Biochemist: The target is a bacterial acyl carrier protein, with this sequence: MVFEKVVKIIAEQLGVEDIASIKKETSLINDLEADSLDAVEIIMAIEDEFDVEIPDDEAEHFKNIGDIVTFVEKNL

The starting antibody Fv, numbered sequentially along each chain, is: VH: EVQLVESGGGLVQPKGSLKLSCAASGFKFKHKMMNWVRQAPGKGLEWVARINIKVKNYVTYYADSVKDRFTISRDDSQSMLYLQMNNLKTEDTAMYYCVRSFSGYWGQGTSVTVSS VL: DIQMTQSPASLSASVGETVTITCRASGNIRNRLAWFQQKQGKSPQLLVYNAKKLLDGVPSRFSGSGSGTQYSLKINSLQPEDFGSYYCQHLPRGPATFGGGTKLEIK

Here is the predicted structure of the unmutated complex.
């Protein structure tokens, strides 16, 4: 599942222990307190995992993890 | 705050060996890829090596200039990054920087001089 | 492996001028490029990531542009603190490469 893999990447990169607390509505910056470099690292890790390209102008508009998952699912 | 403190530099003769260390604090070290980057005196930056995290099987990458001579390793329990440098050459003379992930956070560097 | 060709190698400019530094990749790097500033005797500091994104706290007079194999860093209205060396770096999953650097000196 794309969602489960995305959450695993995020939890690993940010050191989140309670993986179940991460929902589609969760924001990397606002809810998980990622800084801008953490976000870059996470996006690049997701691109590597799924072999997809996430353009900067698309990533700029992601509000939450659900937006990331939707983009990846559409571009597999 | 993120801190990366390199140590272990010094003067060494050609064909000698040296082991560099980097102490990390202020972040969850075990979840971040780590790199060594060097800069020869008066020259530009050169990426040297990268090591991934445990869940990626600690996969390593090396610049061609150091392959088979340098070994990057990490100790996640102590938040330490290492660079074992063997068969050193004069062209390995440089400031060596410990760098987190995709070059967002840098240490202050440790100086290595390879000279007769 | 991607090679990064940075130009010019050195550049003299006065305070208040606008300068542009360029970086060419040997293949398409899909905007996976960062720009760094290094002041004398200091570690490099990240200015721009993903070719065009300014790191928080970097003055808006800095801007990155480009795509594919051609990228630029533009510095509008140079300030005294902007003099130093600048590097581009390709940020791949594997081996990373830096451009050769640009030394920006006060005229």
């Amino acid at each position: 599942m794309v969602f489960e893999k995305v959450v695993k990447i995020i939890a690993e990169q940010l050191g989140v222990e309670d993986i179940a607390s991460i929902k589609k509505e969760t924001s990397l910056i606002n809810d998980l307190e990622a800084d801008s470099l953490d976000a870059v690292e996470i996006i690049m890790a997701i691109e590597d995992e799924f072999d997809v390209e996430i353009p900067d102008d698309e990533a700029e508009h992601f509000k939450n993890i659900g937006d990331i998952v939707t983009f990846v699912e559409k571009n597999l | 705050e993120v801190q990366l403190v390199e140590s272990g530099g010094g003067l060494v003769q050609p064909k000698g060996s040296l082991k560099l260390s980097c102490a990390a604090s202020g972040f969850k070290f075990k979840h971040k890829m780590m790199n060594w980057v060097r800069q020869a005196p008066g020259k530009g930056l050169e990426w040297v090596a990268r090591i991934n995290i445990k869940v990626k099987n600690y996969v390593t990458y090396y610049a061609d200039s150091v392959k088979d001579r340098f070994t990057i390793s990490r100790d996640d329990s102590q938040s330490m990054l290492y660079l074992q440098m063997n068969n050193l050459k004069t062209e390995d003379t440089a400031m060596y920087y410990c760098v987190r992930s995709f070059s967002g956070y840098w240490g202050q560097g440790t100086s290595v001089t390879v000279s007769s | 492996d991607i090679q990064m060709t940075q130009s010019p190698a050195s550049l003299s400019a006065s305070v208040g001028e606008t300068v542009t530094i360029t970086c060419r990749a040997s293949g398409n790097i899909r905007n996976r490029l960062a720009w760094f500033q290094q002041k004398q005797g200091k570690s490099p500091q990240l200015l721009v990531y993903n070719a065009k994104k300014l790191l928080d706290g970097v003055p808006s007079r800095f801007s990155g542009s480009g795509s594919g194999t051609q990228y630029s860093l533009k510095i509008n209205s140079l300030q005294p603190e902007d003099f130093g060396s600048y590097y581009c770096q390709h940020l791949p999953r594997g081996p990373a490469t830096f451009g050769g650097g640009t030394k920006l000196e006060i005229k």

All structures here are predictions, and every binding outcome is inferred from them rather than measured.

What does the first candidate change?

Structural biologist: It pairs heavy-chain V55A in CDR-H2 with F102P in CDR-H3. Val55 rests on the target's Glu12, and Phe102 on its Glu41 and Met44. The candidate outperforms the starting design in silico by a wide margin and becomes the parent sequence. Ala55 still reaches Glu12, Pro102 meets the target's Leu37, and light-chain Arg30 and Tyr49 pick up its Glu47 and Ser36. Less bulk may let the antibody settle differently, though neither substitution is isolated.

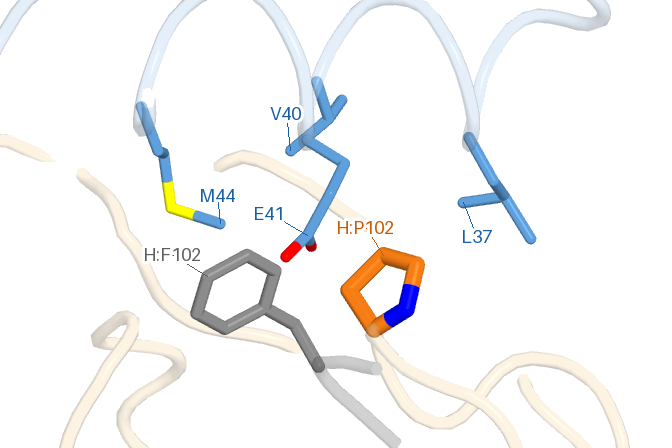
Heavy-chain F102P beside target Leu37, Val40, Glu41 and Met44, with old side chains gray, new ones orange and target residues blue. Throughout, dashed lines are the polar contacts of just the one model drawn; a bond that most other predictions lack is treated as absent in the text.

Biochemist: What about heavy-chain R100Q with S101D?

Structural biologist: In CDR-H3, Arg100 forms salt bridges with the target's Asp35 and Asp38, while Ser101 grazes its Glu41. The pair is predicted to impair binding. Neither new residue holds a steady contact, and replacing a positive charge while adding a negative one probably suits this acidic patch poorly.

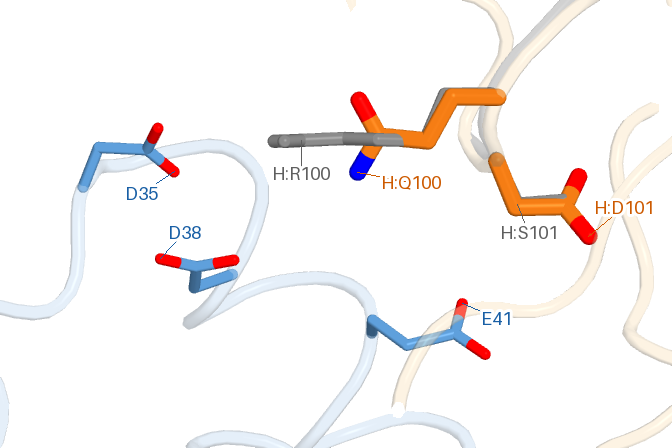
Heavy-chain R100Q and S101D with target Asp35, Asp38 and Glu41.

Biochemist: And heavy-chain K32R with I53R?

Structural biologist: Lys32 in CDR-H1 bonds to the target's Gln13 backbone and pairs with its Asp38; Ile53 in CDR-H2 skims its Glu12 and Gln13. This candidate underperforms badly in silico. Arg32 adds a salt bridge to Glu41, but Arg53 makes only glancing contacts, and heavy-chain Lys28 and His31 lose their hydrogen bonds to the target's backbone. The bulky arginines may displace CDR-H1.

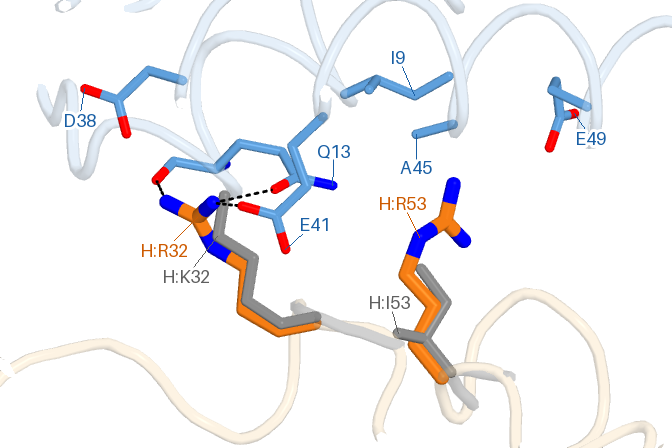
Heavy-chain K32R and I53R, the old binder laid onto the new pose, with target Ile9, Gln13, Asp38, Glu41, Ala45 and Glu49.

Biochemist: How does light-chain K53H fare?

Structural biologist: Lys53 in CDR-L2 lies against the target's Glu60 and forms a salt bridge with it. The substitution is predicted to improve binding and is carried forward. His53 packs against the target's Asp56 and hydrogen-bonds to it, so a compact polar ring may fit this spot better than a long, flexible lysine.

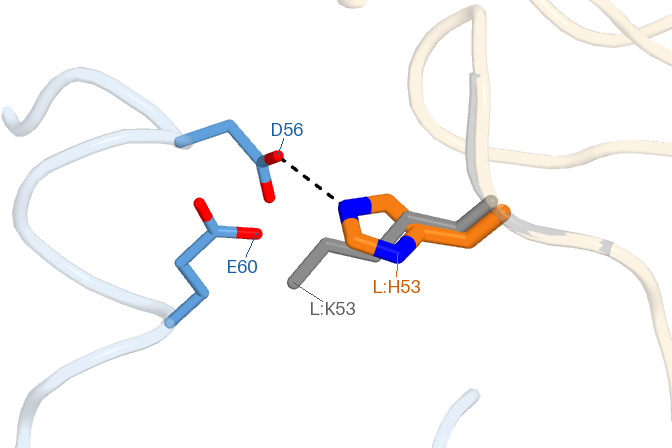
Light-chain K53H with target Asp56 and Glu60.

Biochemist: What happens with heavy-chain P102L and light-chain R93L?

Structural biologist: Pro102 touches the target's Leu37 and Glu41. Arg93 in CDR-L3 lies along its Met44, Glu47 and Asp48, with a salt bridge to Asp48. The candidate outperforms the parent sequence in silico and replaces it. Leu102 covers the target's Val40, Glu41 and Met44, and Leu93 covers Met44 and Asp48. Together they plausibly bury the hydrophobic part of this helical face, while heavy-chain Lys56 takes over the Asp48 salt bridge.

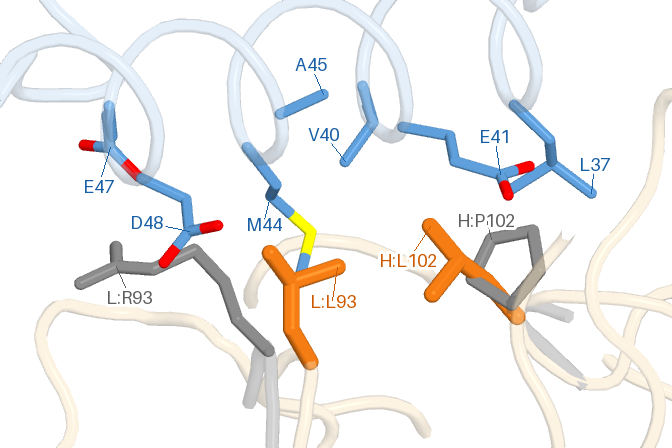
Light-chain R93L and heavy-chain P102L with target Leu37, Val40, Glu41, Met44, Glu47 and Asp48.

Biochemist: Next is heavy-chain H31N with A55V.

Structural biologist: His31 in CDR-H1 bonds to the target's Glu12 backbone and leans on Glu12 and Gly15; Ala55 also touches Glu12. Predicted binding is impaired. Asn31 keeps the hydrogen bond without the packing, and Val55 finds no new partner. The missing ring may matter, although restoring valine could also contribute.

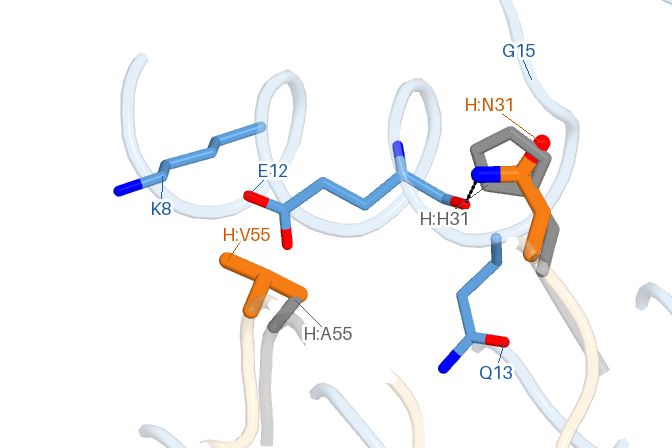
Heavy-chain H31N and A55V with target Lys8, Glu12, Gln13 and Gly15.

Biochemist: What does light-chain N50Y do?

Structural biologist: Asn50 in CDR-L2 touches the target's Val40 and hydrogen-bonds to its Asp56. In silico the candidate is about level with the parent sequence, which stays. Tyr50 spreads across Val40, Met44 and Asp56 but gives up the hydrogen bond, and heavy-chain Leu102 loses Val40. Gains and losses seem to cancel.

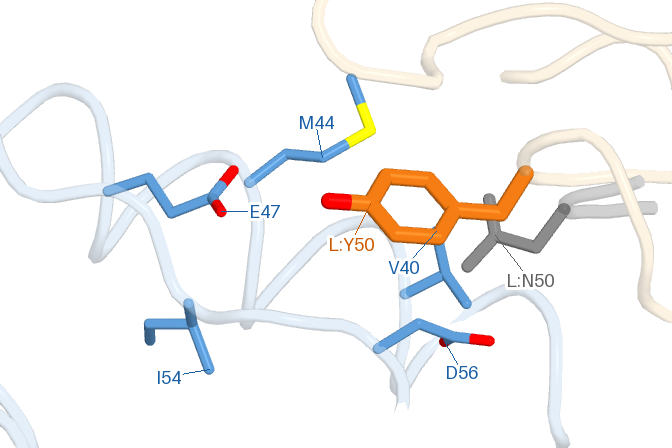
Light-chain N50Y with target Val40, Met44, Glu47, Ile54 and Asp56.

Biochemist: And heavy-chain K28E with light-chain L93I?

Structural biologist: Lys28 in CDR-H1 hydrogen-bonds to the backbone of the target's Leu14 and Gly15, and Leu93 sits on its Met44 and Asp48. This combination underperforms in silico. Glu28 has no lasting contact, and Ile93 retains only Met44. A carboxylate cannot donate hydrogen bonds to backbone carbonyls as lysine can, but either loss could be responsible.

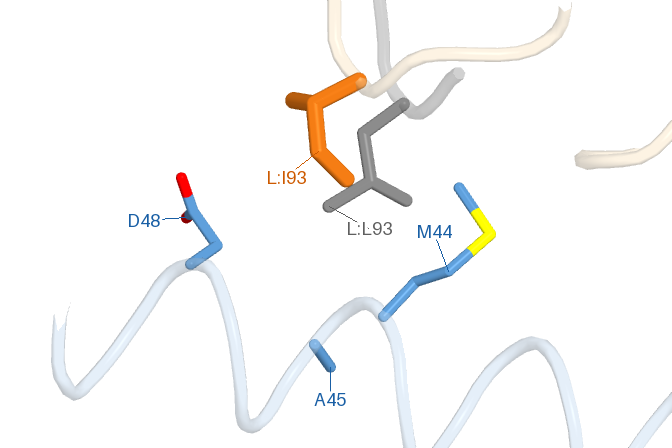
Light-chain L93I with target Met44, Ala45 and Asp48.

Biochemist: What about heavy-chain G104S with light-chain R32Y?

Structural biologist: Gly104 in CDR-H3 just brushes the target's Leu37. Arg32 in CDR-L1 lies on its Met44 and pairs with its Glu47. Predicted binding is essentially unchanged, so neither is kept. Ser104 remains marginal, while Tyr32 packs against both of arginine's partners and hydrogen-bonds to Glu47, apparently an adequate stand-in.

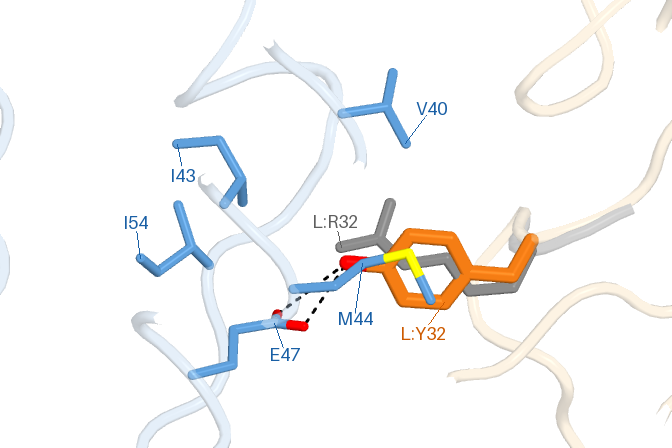
Light-chain R32Y with target Val40, Ile43, Met44, Glu47 and Ile54.

Biochemist: How does heavy-chain S101N do alone?

Structural biologist: In the parent sequence, Ser101 hydrogen-bonds to the target's Glu41. The substitution is predicted to impair binding. Asn101 presses against Glu41 without that bond, which suggests that a larger polar side chain fits awkwardly here.

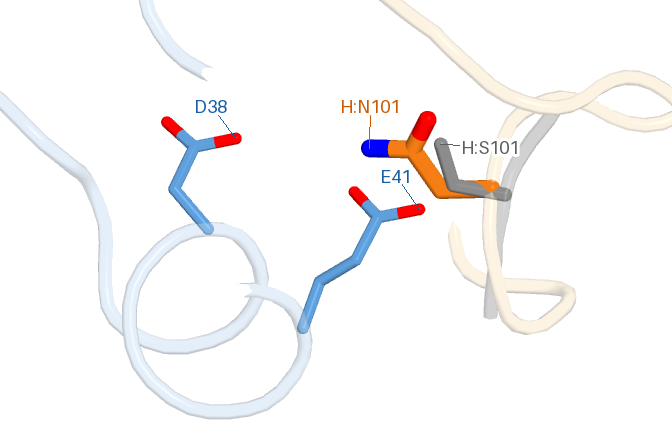
Heavy-chain S101N with target Asp38 and Glu41.

Biochemist: And heavy-chain K32T with Y105K?

Structural biologist: Lys32 has a salt bridge to the target's Asp38, and Tyr105 in CDR-H3 is only just in reach of its Asp35. In silico, the pair underperforms. Neither replacement engages the target steadily. Threonine is short and uncharged, so the lost salt bridge is a likely cost, though Y105K may share the blame.

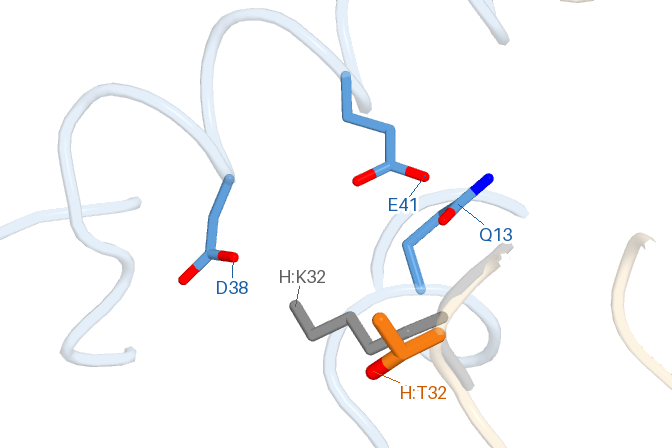
Heavy-chain K32T with target Gln13, Asp38 and Glu41.

Biochemist: What comes of heavy-chain K56R with light-chain R32W?

Structural biologist: Lys56 in CDR-H2 pairs with the target's Asp48, while light-chain Arg32 contacts its Met44 and Glu47. The candidate roughly ties in silico, and the parent sequence stands. Arg56 bridges both Asp48 and Glu49 of the target; Trp32 drops the Glu47 salt bridge and covers Val40 and Met44. Extra packing or the added ion pair may compensate.

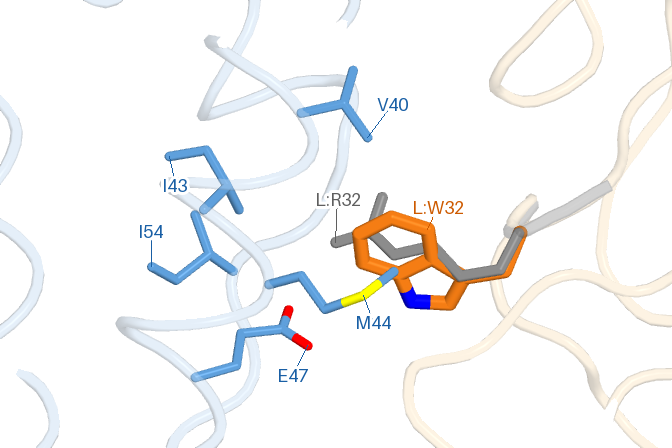
Light-chain R32W with target Val40, Ile43, Met44, Glu47 and Ile54.

Biochemist: Now heavy-chain M33K with light-chain L93M?

Structural biologist: Met33 in CDR-H1 rests against the target's Glu41, and Leu93 against its Met44 and Asp48. These substitutions are predicted to impair binding. Lys33 hardly reaches Glu41 and forms no salt bridge, Met93 keeps leucine's partners, and heavy-chain Lys56 loses Asp48. The new lysine may sacrifice packing with nothing in return.

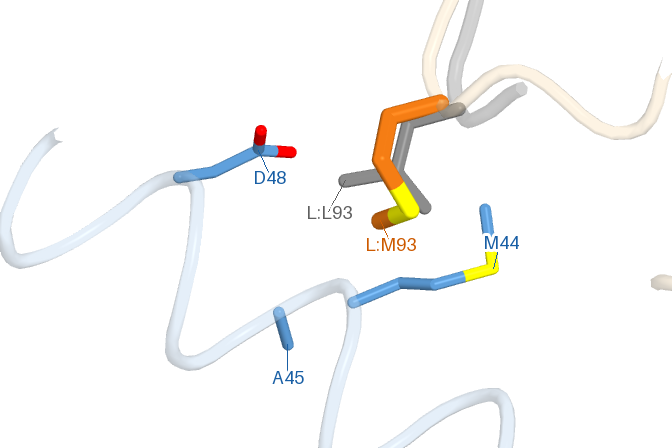
Light-chain L93M with target Met44, Ala45 and Asp48.

Biochemist: What about heavy-chain S101D with L102I?

Structural biologist: Ser101 bonds to the target's Glu41, and Leu102 spans its Val40, Glu41 and Met44. The prediction is for severely impaired binding. Asp101 puts a negative charge close to Glu41, while Ile102 shifts to the target's Leu37 and Val40, leaving Met44. Repulsion and altered packing probably both contribute; the earlier candidate with Asp101 also underperforms in silico.

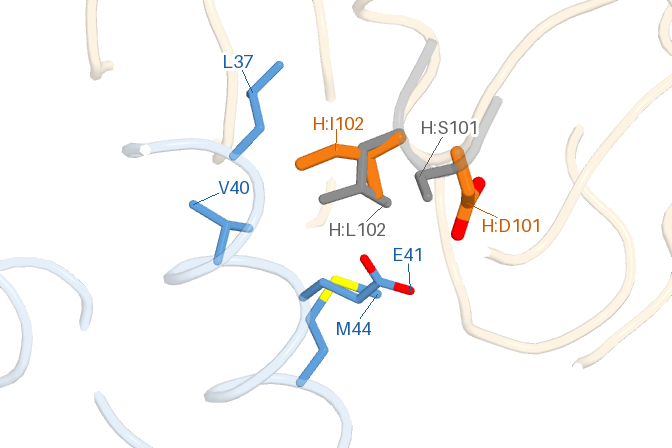
Heavy-chain L102I and S101D with target Leu37, Val40, Glu41 and Met44.

Biochemist: And light-chain P92G with L93W?

Structural biologist: In CDR-L3, Pro92 grazes the target's Met44, and Leu93 contacts Met44 and Asp48. This candidate underperforms the parent sequence in silico. Gly92 stays peripheral, and Trp93 lies over the target's Glu41, Met44 and Ala45, while heavy-chain Met33 and Lys56 lose Glu41 and Asp48. The large ring may crowd its neighbours, or glycine may loosen the loop.

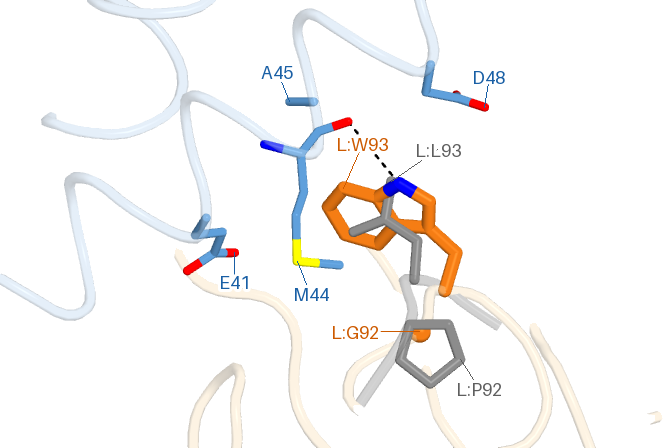
Light-chain L93W and P92G with target Glu41, Met44, Ala45 and Asp48.

Biochemist: What happens with heavy-chain S103G and light-chain A96T?

Structural biologist: Neither Ser103 in CDR-H3 nor Ala96 in CDR-L3 has a steady target contact. The pair is predicted to improve binding and joins the parent sequence. The new residues also stay clear of the target, while light-chain Arg32 trades packing against its Met44 for a hydrogen bond to its Ile54 backbone. The contacts offer no clear explanation; an effect on loop shape is possible.

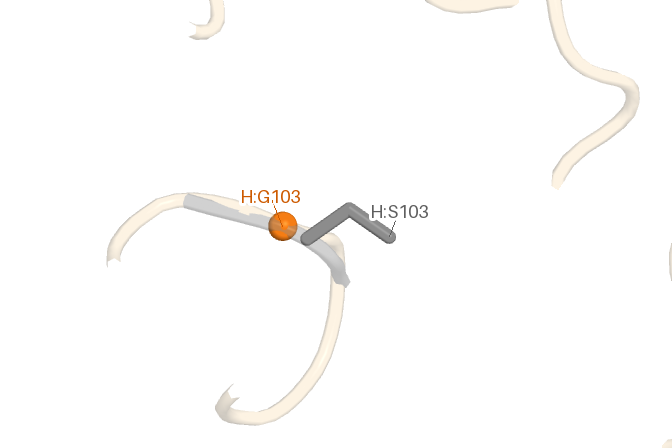
Heavy-chain S103G, with no target residue close enough to be drawn.

Biochemist: How about heavy-chain I53F with S101G?

Structural biologist: Ile53 skims the target's Glu12 and Gln13, and Ser101 bonds to its Glu41. Predicted binding stays about the same, and neither is adopted. Phe53 packs against Gln13, while Gly101 gives up the hydrogen bond. The ring may offset that loss, or smallness at 101 may matter more than the bond.

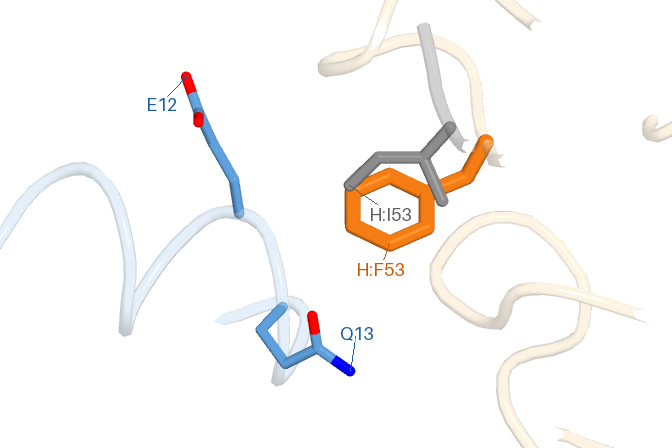
Heavy-chain I53F with target Glu12 and Gln13.

Biochemist: And light-chain R30L with R32H?

Structural biologist: In CDR-L1, Arg30 forms salt bridges with the target's Glu47 and Glu53, and Arg32 binds its Glu47 and the Ile54 backbone. The candidate underperforms in silico. Leu30 retains only packing against Glu53, and His32 scarcely reaches the target's Met44 and Glu47. Since candidates with tyrosine or tryptophan at 32 hold level, the likely problem is losing both charges without replacement packing.

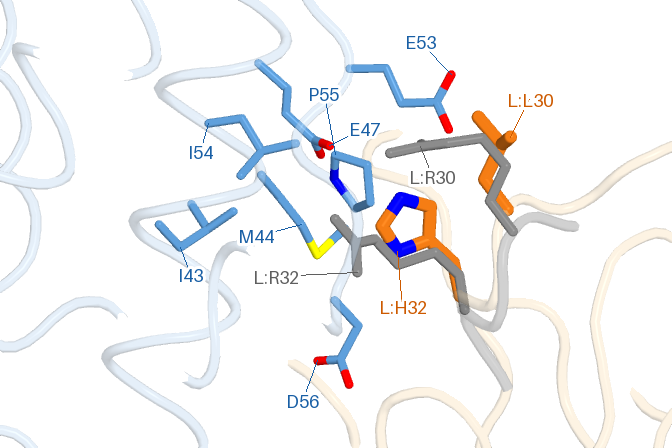
Light-chain R32H and R30L with target Met44, Glu47, Glu53 and Ile54.

Biochemist: Which design comes out best overall?

Structural biologist: The one carrying heavy-chain V55A, F102L and S103G with light-chain K53H, R93L and A96T. It far outperforms the starting design in silico, and its interface is confidently predicted. Its sequence is: VH: EVQLVESGGGLVQPKGSLKLSCAASGFKFKHKMMNWVRQAPGKGLEWVARINIKAKNYVTYYADSVKDRFTISRDDSQSMLYLQMNNLKTEDTAMYYCVRSLGGYWGQGTSVTVSS VL: DIQMTQSPASLSASVGETVTITCRASGNIRNRLAWFQQKQGKSPQLLVYNAKHLLDGVPSRFSGSGSGTQYSLKINSLQPEDFGSYYCQHLPLGPTTFGGGTKLEIK

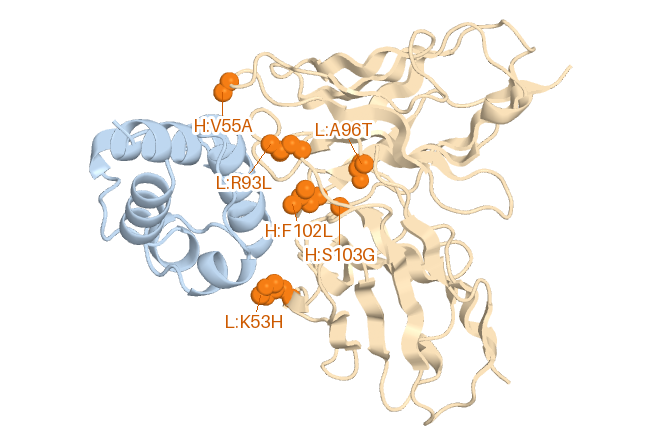
The whole final complex, with the target pale blue, the binder pale orange and side chains that differ from the start as orange spheres.

Biochemist: So what does this target want from a binder?

Structural biologist: The predictions favor hydrophobic cover for the target's Leu37, Val40 and Met44. Leucines at heavy-chain 102 and light-chain 93 flank Met44, while light-chain Leu46, Tyr49 and Leu55 meet Leu37.

Around that core, they favor well-placed positive charges: heavy-chain Lys32 and Lys56 for the target's Asp38 and Asp48, and light-chain Arg30, Arg32 and Lys52 for its Glu47, Glu53 and Glu60. A large aromatic appears tolerable at light-chain 32. Hydrogen bonds complete the rim, with heavy-chain Lys28 and His31 on the target's backbone at Glu12, Leu14 and Gly15, and light-chain Asn50 and His53 on its Asp56. Heavy-chain 101, beside the target's Glu41, is best kept small and uncharged.

They disfavor acidic residues at heavy-chain 28 or 101, stripping both arginines from CDR-L1, and adding positive charge indiscriminately, as with arginines at heavy-chain 32 and 53 together. Most of this evidence comes from paired substitutions, so the preferences at individual positions remain inferences.